Mutational analysis of a minibinder against a Selenomonas EIIA protein

The target was an EIIA 2 protein of the phosphoenolpyruvate-dependent sugar phosphotransferase system from Selenomonas. Its binding site comprised a helical face of mixed hydrophobic and basic residues, together with adjoining loops.

Target sequence: MFHENQIVFLEDSFSSKNEVIHHLTHRENSAVRDADQYERDVLEREASFATYTIDGVAMPHAKSEGVSTPFVAFARLKTPVRWGTEEGEDARMVFLIGVPKVGSTADNNLHLKILAALSKKLIHDEFRAQLSTANSTKDIYALLQEIEGAF

Starting binder, a 70-residue helical protein: QRRRRRRRMREILENNEGASEYFKEALEILAEEAAEIEDEEDVAALIKVFSKLIGPPASEEEKRLLAALA

Folding the sequences together gives this model.
């Protein structure tokens, strides 16, 4: 579910989190079969309550008919973007998570399991520092591979 | 302490009628992940981060459930 081509360093200045979400949901991704639907679902979830978590990290996510297989994408932003509702809640690292809608299957909570696995790593200052200072997408990918039980 | 936290959460979920199924399932996942963590500061940090992702409690019962994990 982690792929190096889903890791990006973004130099652009975005004026809002919705612009970041639009950009990321429309990047080439074999796990996304309908980027417009996926974007709408992520924006709807984000509008309910913001996904800013800790120390510049945001985690926009959705279960969507536009997603065919589970994935995690990562973006590091050169210019932080306001993501939360409180002062200082600007995102520099964005994890975009997508999972298929599964009707009555037993794994309706896959998105929660992914968020929990990421959160267990992201609470550590050292892990976040490694992500923020890495020099290549290959190095980011190696760090993300350390997430045991990610799946 | 981890065993006590798991038992406490199970008892609360069994006796709480005011919490949604989504919220209960999210707290079960959180409790399972927290049980593997020995450092209490790391547990507190995980609860804080994950609670921002599952959303604000919608009722007084959901507020109490979240507080009980801490």
């Amino acid at each position: 579910m982690f792929h190096e081509n889903q890791i990006v360093f973004l130099e652009d200045s975005f004026s809002s989190k919705n612009e970041v979400i639009h950009h990321l949901t429309h990047r080439e991704n074999s796990a996304v079969r309908d980027a417009d639907q996926y974007e709408r679902d992520v924006l709807e979830r984000e509008a309910s309550f913001a996904t800013y978590t800790i120390d510049g990290v945001a985690m926009p996510h959705a279960k969507s008919e536009g997603v065919s297989t589970p994935f995690v994408a990562f973006a590091r932003l050169k210019t932080p973007v306001r993501w939360g509702t409180e002062e200082g809640e600007d995102a520099r690292m964005v994890f975009l998570i997508g999972v298929p809608k599964v009707g009555s299957t037993a794994d309706n909570n896959l998105h929660l399991k992914i968020l929990a696995a990421l959160s267990k790593k992201l609470i550590h200052d050292e892990f976040r520092a490694q992500l923020s200072t890495a020099n290549s997408t290959k190095d980011i990918y190696a760090l993300l591979q350390e997430i045991e039980g990610a799946f | 302490q981890r065993r006590r936290r798991r038992r406490r959460m199970r008892e609360i979920l069994e006796n709480n009628e005011g919490a949604s199924e989504y919220f209960k399932e999210a707290l079960e996942i959180l409790a399972e992940e927290a049980a593997e963590i020995e450092d209490e500061e790391d547990v507190a940090a995980l609860i804080k981060v994950f609670s921002k992702l599952i959303g604000p409690p919608a009722s007084e019962e959901e507020k109490r459930l979240l507080a009980a994990l801490a």

Binder helix 2 lay along the target's Asn109 to Lys120, while helix 3 reached from the target's Ile123 and His124 across to its Phe49 and Arg45. All structures and binding outcomes were computed, and none was measured in the laboratory. In each round, a script mutated the best binder so far, called the template. Mutations were tested together, so their individual effects could only be inferred.

Round 1 introduced V49I, F50Y and K52Y in helix 3. Val49 had touched the target's Thr53, Ile54, Ser119 and Ile123, Phe50 its Leu115 and Ala116, and Lys52 its Thr53. With these mutations, the predicted complex was weaker. Tyr50 hydrogen-bonded to the backbone of target Leu112, but Ile49 lost target Ser119, Tyr52 shifted to target Phe49, and the bond from binder Asp42 to target His124 disappeared. The larger side chains may have unsettled the helix.

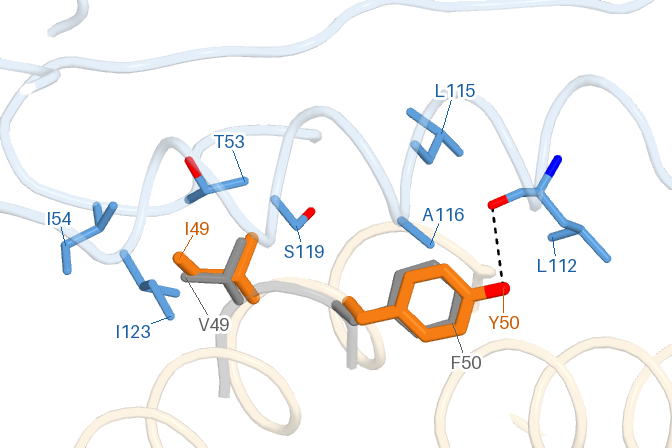
V49I and F50Y near target Thr53, Leu112, Leu115 and Ile123, with old side chains gray, new ones orange and target residues blue. Here and below, any dashes link polar atoms that lie close in one sampled model; a bond that most other predictions lack is treated as absent in the text.

Round 2 combined A45I, at a contact with target Ile123, with F50V and K52R, at the contacts just described. In predicted binding, the advantage went to the template. Ile45 retained its partner, and Arg52 formed a salt bridge with target Glu89, but Val50 only grazed target Ala116 and Ser119. Losing the ring's hydrophobic packing probably outweighed the new ion pair.

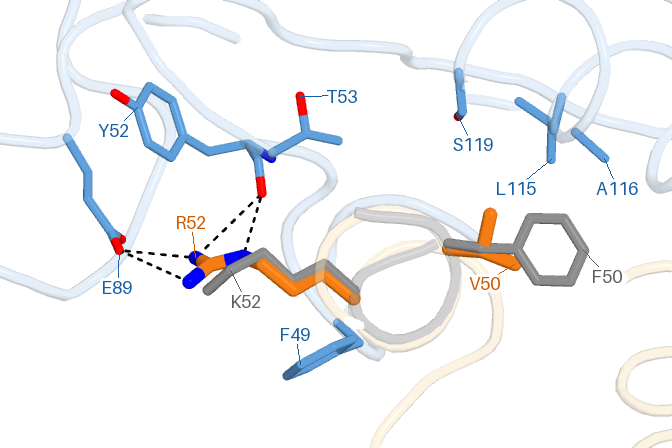
K52R and F50V with target Tyr52, Thr53, Glu89, Leu115 and Ala116.

Round 3 evaluated I37L, A45Q and G55E. Ile37, in a loop, had lacked a steady contact, Ala45 had touched target Ile123, and Gly55 had skimmed target Phe49. The resulting binder was predicted to be tighter and became the template. Leu37 packed against target Lys120, Gln45 stayed on Ile123, and Glu55 brushed target Arg45. Binder Lys52 and Leu53 gained backbone hydrogen bonds involving target Thr53 and His61, respectively. Leucine may have helped by covering the hydrocarbon stem of Lys120.

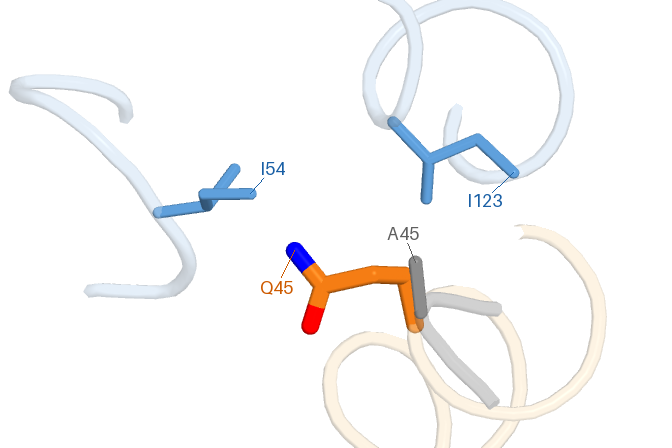
A45Q beside target Ile54 and Ile123.

Round 4 tested I29F, L37F and P56D, replacing residues that lay against the target's Leu112 and Lys113, its Lys120, and its Phe49, respectively. Judged against the template, they greatly diminished predicted binding. Both phenylalanines kept the earlier contacts, but Asp56 had no steady partner, and the backbone bonds gained in round 3 were lost. Crowding at position 29 or loss of the proline's contact with the aromatic ring could have been responsible.

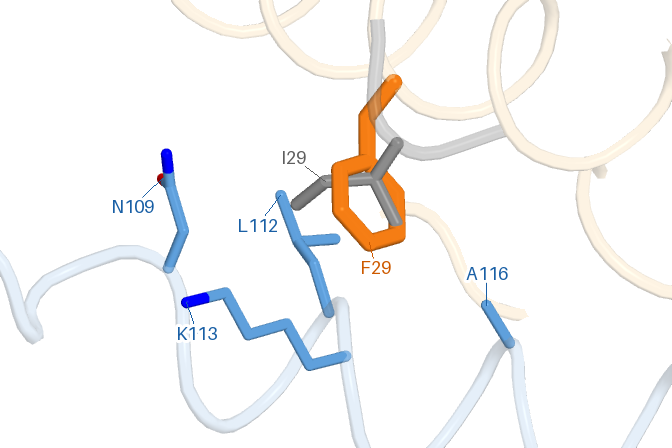
I29F with target Asn109, Leu112, Lys113 and Ala116.

Round 5 made I12V, E41G and A68S, at positions without steady target contacts. The variant was expected to bind on par with the template and was not carried forward. The new residues also stayed clear of the target, which probably explained the tie.

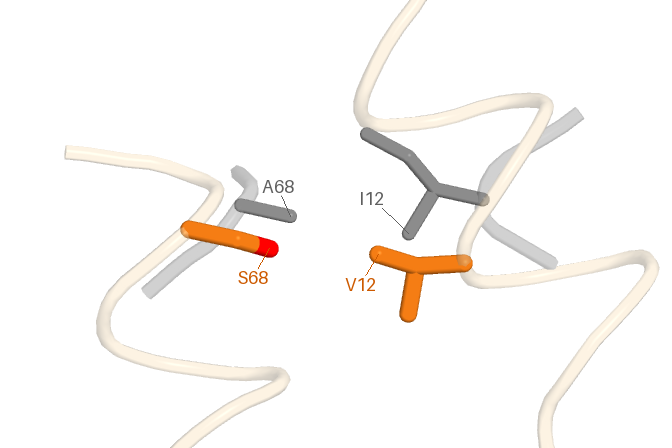
I12V and A68S, with no target residue near enough to draw.

Round 6 introduced F50G, K52T and L53V. Phe50 had rested on the target's Leu112, Leu115 and Ala116, Lys52 had bonded to its Thr53 backbone, and Leu53 had packed against its Thr53, Met59 and Leu115. The modelled complex became much weaker. Gly50 scarcely reached target Ser119, Thr52 moved to target Phe49, and Val53 kept its packing partners but lost the bond to target His61. Removing the ring probably left a cavity, and all three replacements favor helices less than the originals.

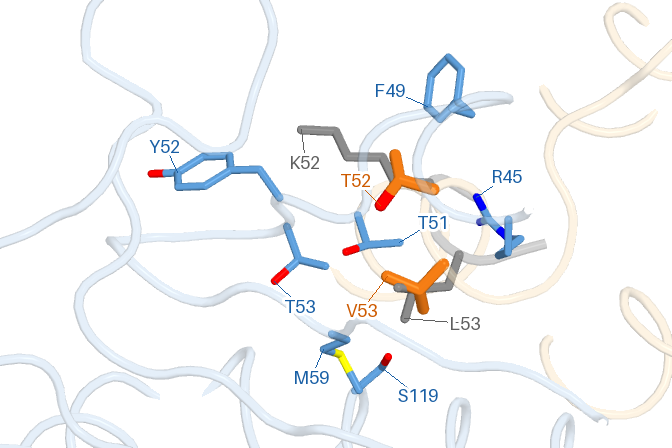
L53V and K52T with target Arg45, Phe49, Thr53 and Met59.

Round 7 comprised E33W, K52Q and I54F. Glu33 had touched target Ala116 and formed a salt bridge with target Lys120, Lys52 had engaged target Thr53, and binder Ile54 had been marginal to the interface. The prediction favored the template by a wide margin. Trp33 lay against Lys120 but could not pair with its charge, while Gln52 and Phe54 made only glancing contacts. The missing salt bridge and backbone bonds were plausible causes.

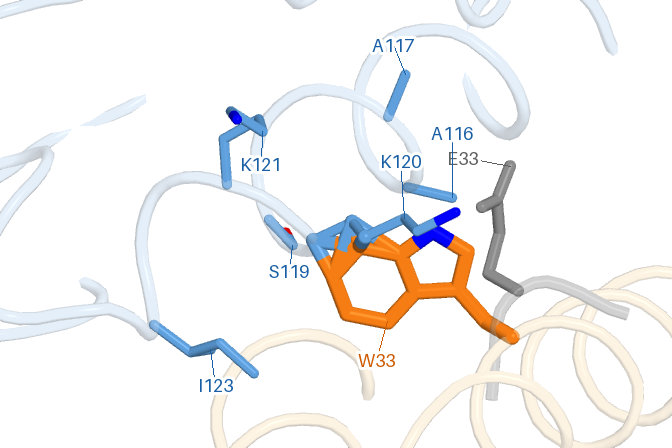
E33W near target Ala116, Ala117 and Lys120.

Round 8 evaluated Y22F, L37F and L46R. Tyr22 had packed against the target's Leu112, Leu37 against its Lys120, and Leu46 against its Ser119 and Lys120. The resulting binder was predicted to be far looser. It could not be placed reliably, so its contacts were unknown. Arginine at position 46 may have been repelled by Lys120.

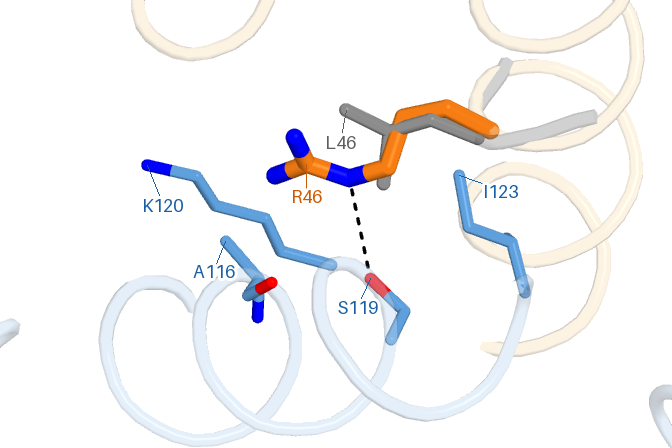
L46R with target Ala116, Ser119, Lys120 and Ile123.

Round 9 tested E25N, I29L and L37R. Glu25 had hydrogen-bonded to the target's Asn109, Ile29 had covered its Leu112 and Lys113, and Leu37 had met its Lys120. Relative to the template, the mutations sharply reduced predicted binding. The new residues retained these contacts, and Leu29 added target Ala116, but binder Glu36 lost its salt bridge with Lys120. The positive charge of Arg37 probably suited that lysine poorly.

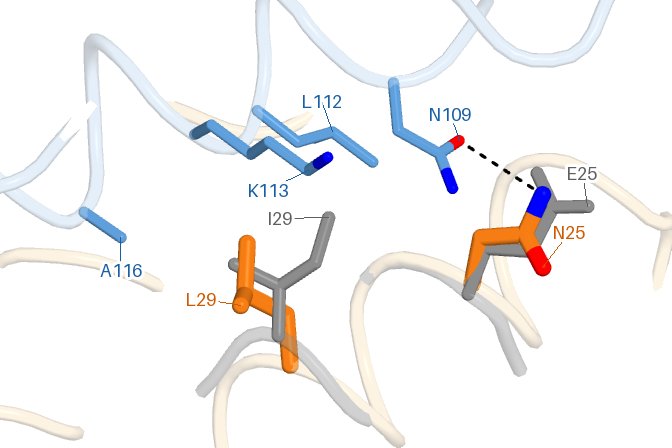
I29L and E25N with target Asn109, Leu112, Lys113 and Ala116.

Round 10 made E25Q, F50Y and L53E, where the old residues had engaged the target's Asn109, its Leu112 to Ala116 patch, and its Thr53, Met59 and Leu115, respectively. Binding was expected to be weaker than the template's. Gln25 lost the hydrogen bond, and Tyr50 lost target Leu112. Glu53 kept the leucine's partners, but placing a carboxylate against methionine and leucine probably carried a desolvation cost.

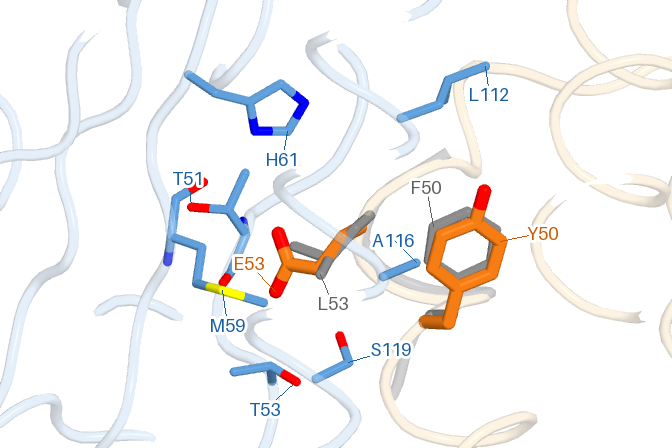
L53E and F50Y with target Thr53, Met59, His61 and Ala116.

Round 11 introduced S51F, I54F and E55T, at binder positions that had only skimmed target Arg45, Phe49 or Leu112. The predicted complex was much weaker. Phe54 settled against Leu112, Phe51 and Thr55 remained peripheral, and binder Leu53 lost its bond to target His61. These small changes did not explain the size of the decline, although the added rings may have disturbed the binder's own packing.

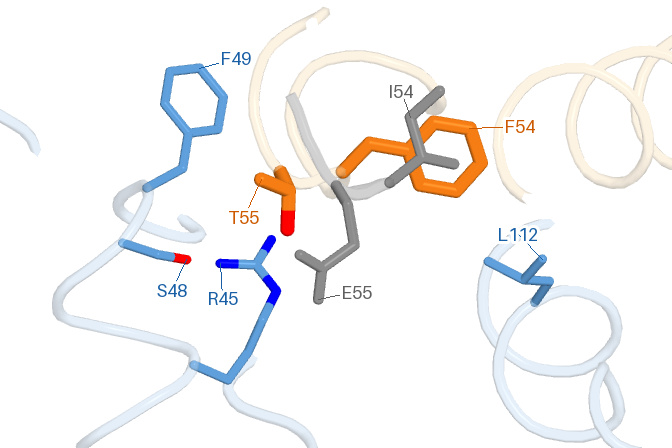
I54F and E55T with target Arg45, Ser48, Phe49 and Leu112.

Round 12 combined E25L, E33S and L46E, replacing the hydrogen-bond partner of target Asn109, a salt-bridge partner of target Lys120, and the leucine against target Ser119 and Lys120. The template held the advantage in predicted binding. Leu25 packed without a hydrogen bond, Ser33 bonded to the backbone of target Ala116, and Glu46 extended to target Ile123. Neither Ser33 nor Glu46 formed a salt bridge, so the lost ion pair apparently went uncompensated.

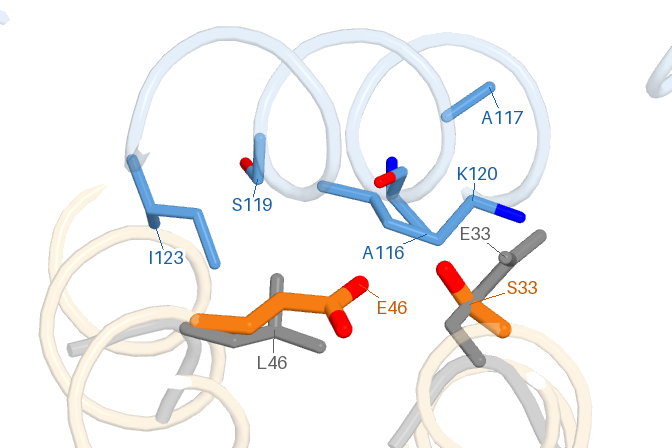
L46E and E33S with target Ala116, Ser119, Lys120 and Ile123.

Round 13 evaluated I29A, E36Q and A70L. Ile29 had lain on target Leu112 and Lys113, Glu36 had paired with target Lys120, and Ala70 had had no steady contact. The variant was modelled as a tighter binder and became the template. Ala29 kept both partners, Gln36 hydrogen-bonded to and packed against Lys120, and Leu70 remained free. Binder Ala26, Glu33 and Leu46 gained contacts with target Leu112, Ala117 and Ile123, respectively, suggesting that the smaller residue let helix 2 sit closer.

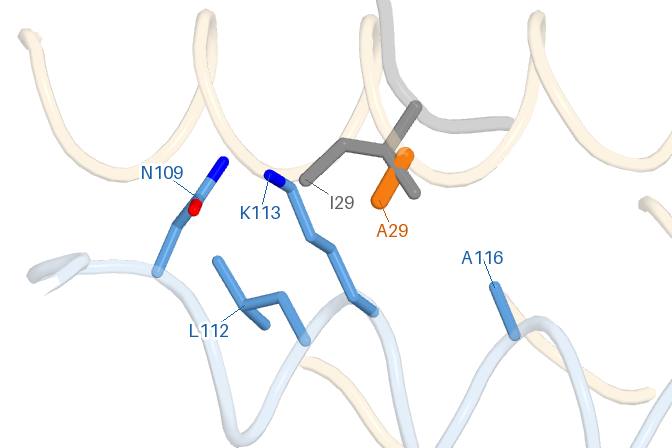
I29A with target Asn109, Leu112, Lys113 and Ala116.

Round 14 tested E25T, A29Y and E33D. Glu25 had touched the target's Asn109, Ala29 its Leu112 and Lys113, and Glu33 its Ala116, Ala117 and Lys120. Against the template, predicted binding was greatly diminished. Thr25 and Tyr29 kept their partners, while the shorter Asp33 preserved the salt bridge but lost both alanines. Binder Leu37 and Leu46 also lost Lys120, consistent with a bulky Tyr29 pushing the surfaces apart.

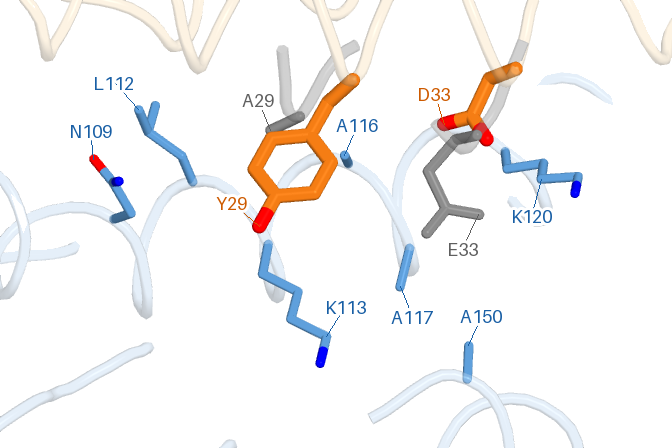
E33D and A29Y with target Leu112, Lys113, Ala116, Ala117 and Lys120.

Round 15 made E17P, Y22F and P57G. Of the old residues, only Tyr22 had a steady contact, with target Leu112. The variant was expected to bind more strongly and became the template. Phe22 stayed on Leu112, and Pro17 and Gly57 made no steady contacts. However, binder Glu55 now packed against target Phe49, and binder Pro56 against target Arg45 and Ser48. Glycine may have let the end of helix 3 settle, while phenylalanine suited its nonpolar neighbor.

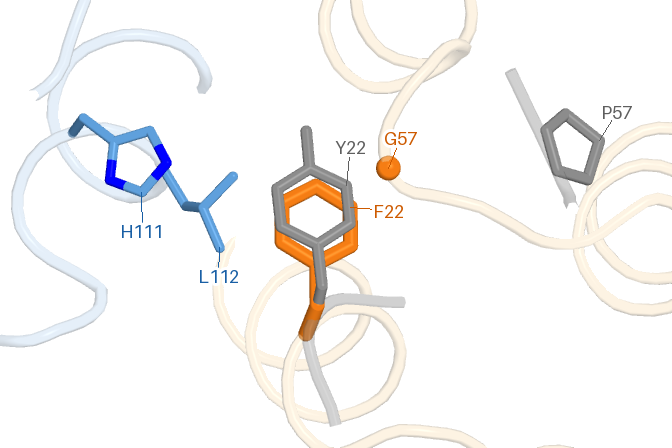
Y22F and P57G with target His111 and Leu112.

Round 16 introduced L30Q, L46K and I54N. Binder Leu30 and Ile54 had grazed target Ala116 and Leu112, respectively, and Leu46 had packed against target Ser119 and Lys120. The predicted complex was far weaker, and no dependable binding arrangement emerged. As in round 8, a positive charge had been placed at position 46, although replacing three hydrophobic residues could also have destabilized the fold.

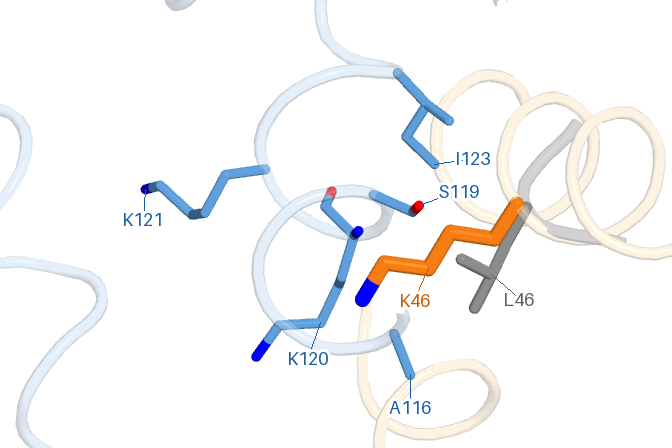
L46K near target Ser119, Lys120 and Ile123, with the variant superimposed on the template's pose.

Round 17 comprised E25N, E33R and L46T, at the contacts with the target's Asn109, its Ala116, Ala117 and Lys120, and its Ser119 and Lys120, respectively. Predicted binding strongly favored the template. All three kept their packing partners, and Arg33 added a backbone bond to target Ala150. The salt bridge, however, had given way to like charges side by side, a probable source of the loss.

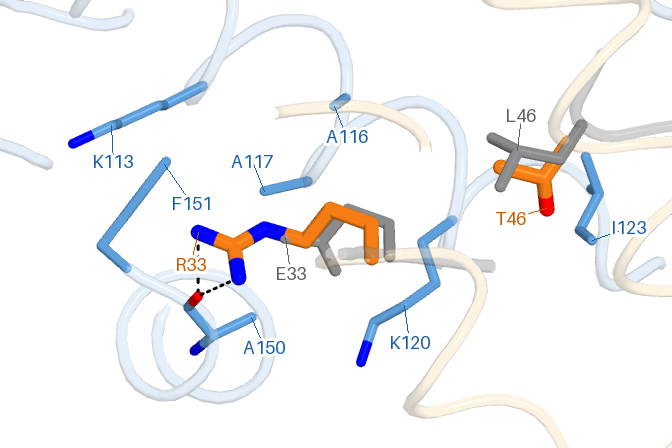
E33R and L46T with target Ala116, Ala117, Lys120 and Ala150.

Round 18 evaluated R3T, K24Q and E32A, none at a steady target contact. The variant was predicted to bind about as tightly as the template and was not retained. The new residues likewise stayed out of the interface.

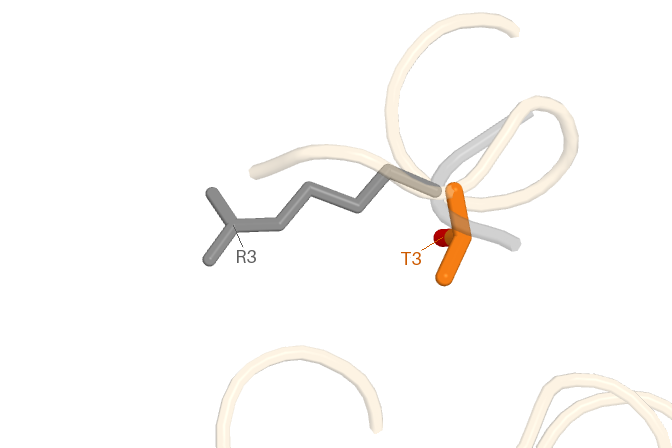
R3T, with no target residue close enough to show.

The best design was the round 15 variant, which carried I37L, A45Q, G55E, I29A, E36Q, A70L, E17P, Y22F and P57G. Its interface was modelled with confidence, and its predicted binding was far better than that of the starting binder.

Final sequence: QRRRRRRRMREILENNPGASEFFKEALEALAEEAAQLEDEEDVAQLIKVFSKLIEPGASEEEKRLLAALL

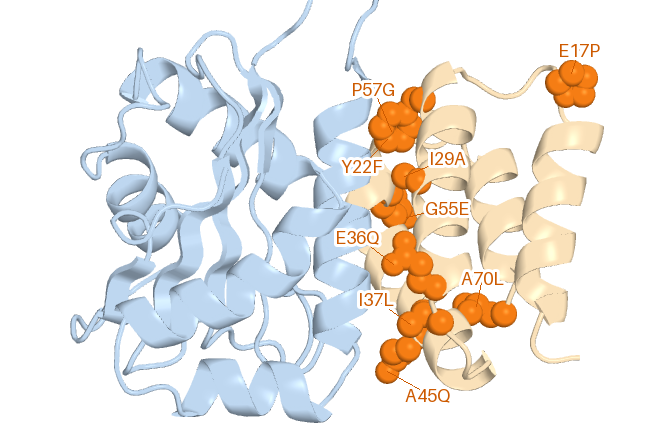
The final complex, with the target pale blue, the binder pale orange and side chains that differ from the start as orange spheres.

Taken together, the predictions favored a hydrophobic center with carefully placed polar groups, although no mutation was tested alone. On binder helix 2, they favored Phe22 and a small Ala29 against target Leu112, with Glu25 beside target Asn109. Target Lys120 was best served by a salt bridge from binder Glu33, a hydrogen bond from Gln36, and nonpolar cover from Leu37 and Leu46. On helix 3, the favored residues were Phe50 over target Leu115 and Ala116, Val49 and Leu53 around target Thr53, and Lys52 bonded to that threonine's backbone. Binder Asp42 and Gln45 held one edge at target Ile123 and His124, and Glu55 and Pro56 held the other at target Phe49.

The predictions disfavored variants with positive charges at binder positions 33, 37 or 46, all beside target Lys120, as well as those with aromatic bulk at 29 or 54, a small or hydroxylated residue at 50, or an acid at 53. New hydrogen bonds or salt bridges were no guarantee of better predicted binding when established contacts were given up.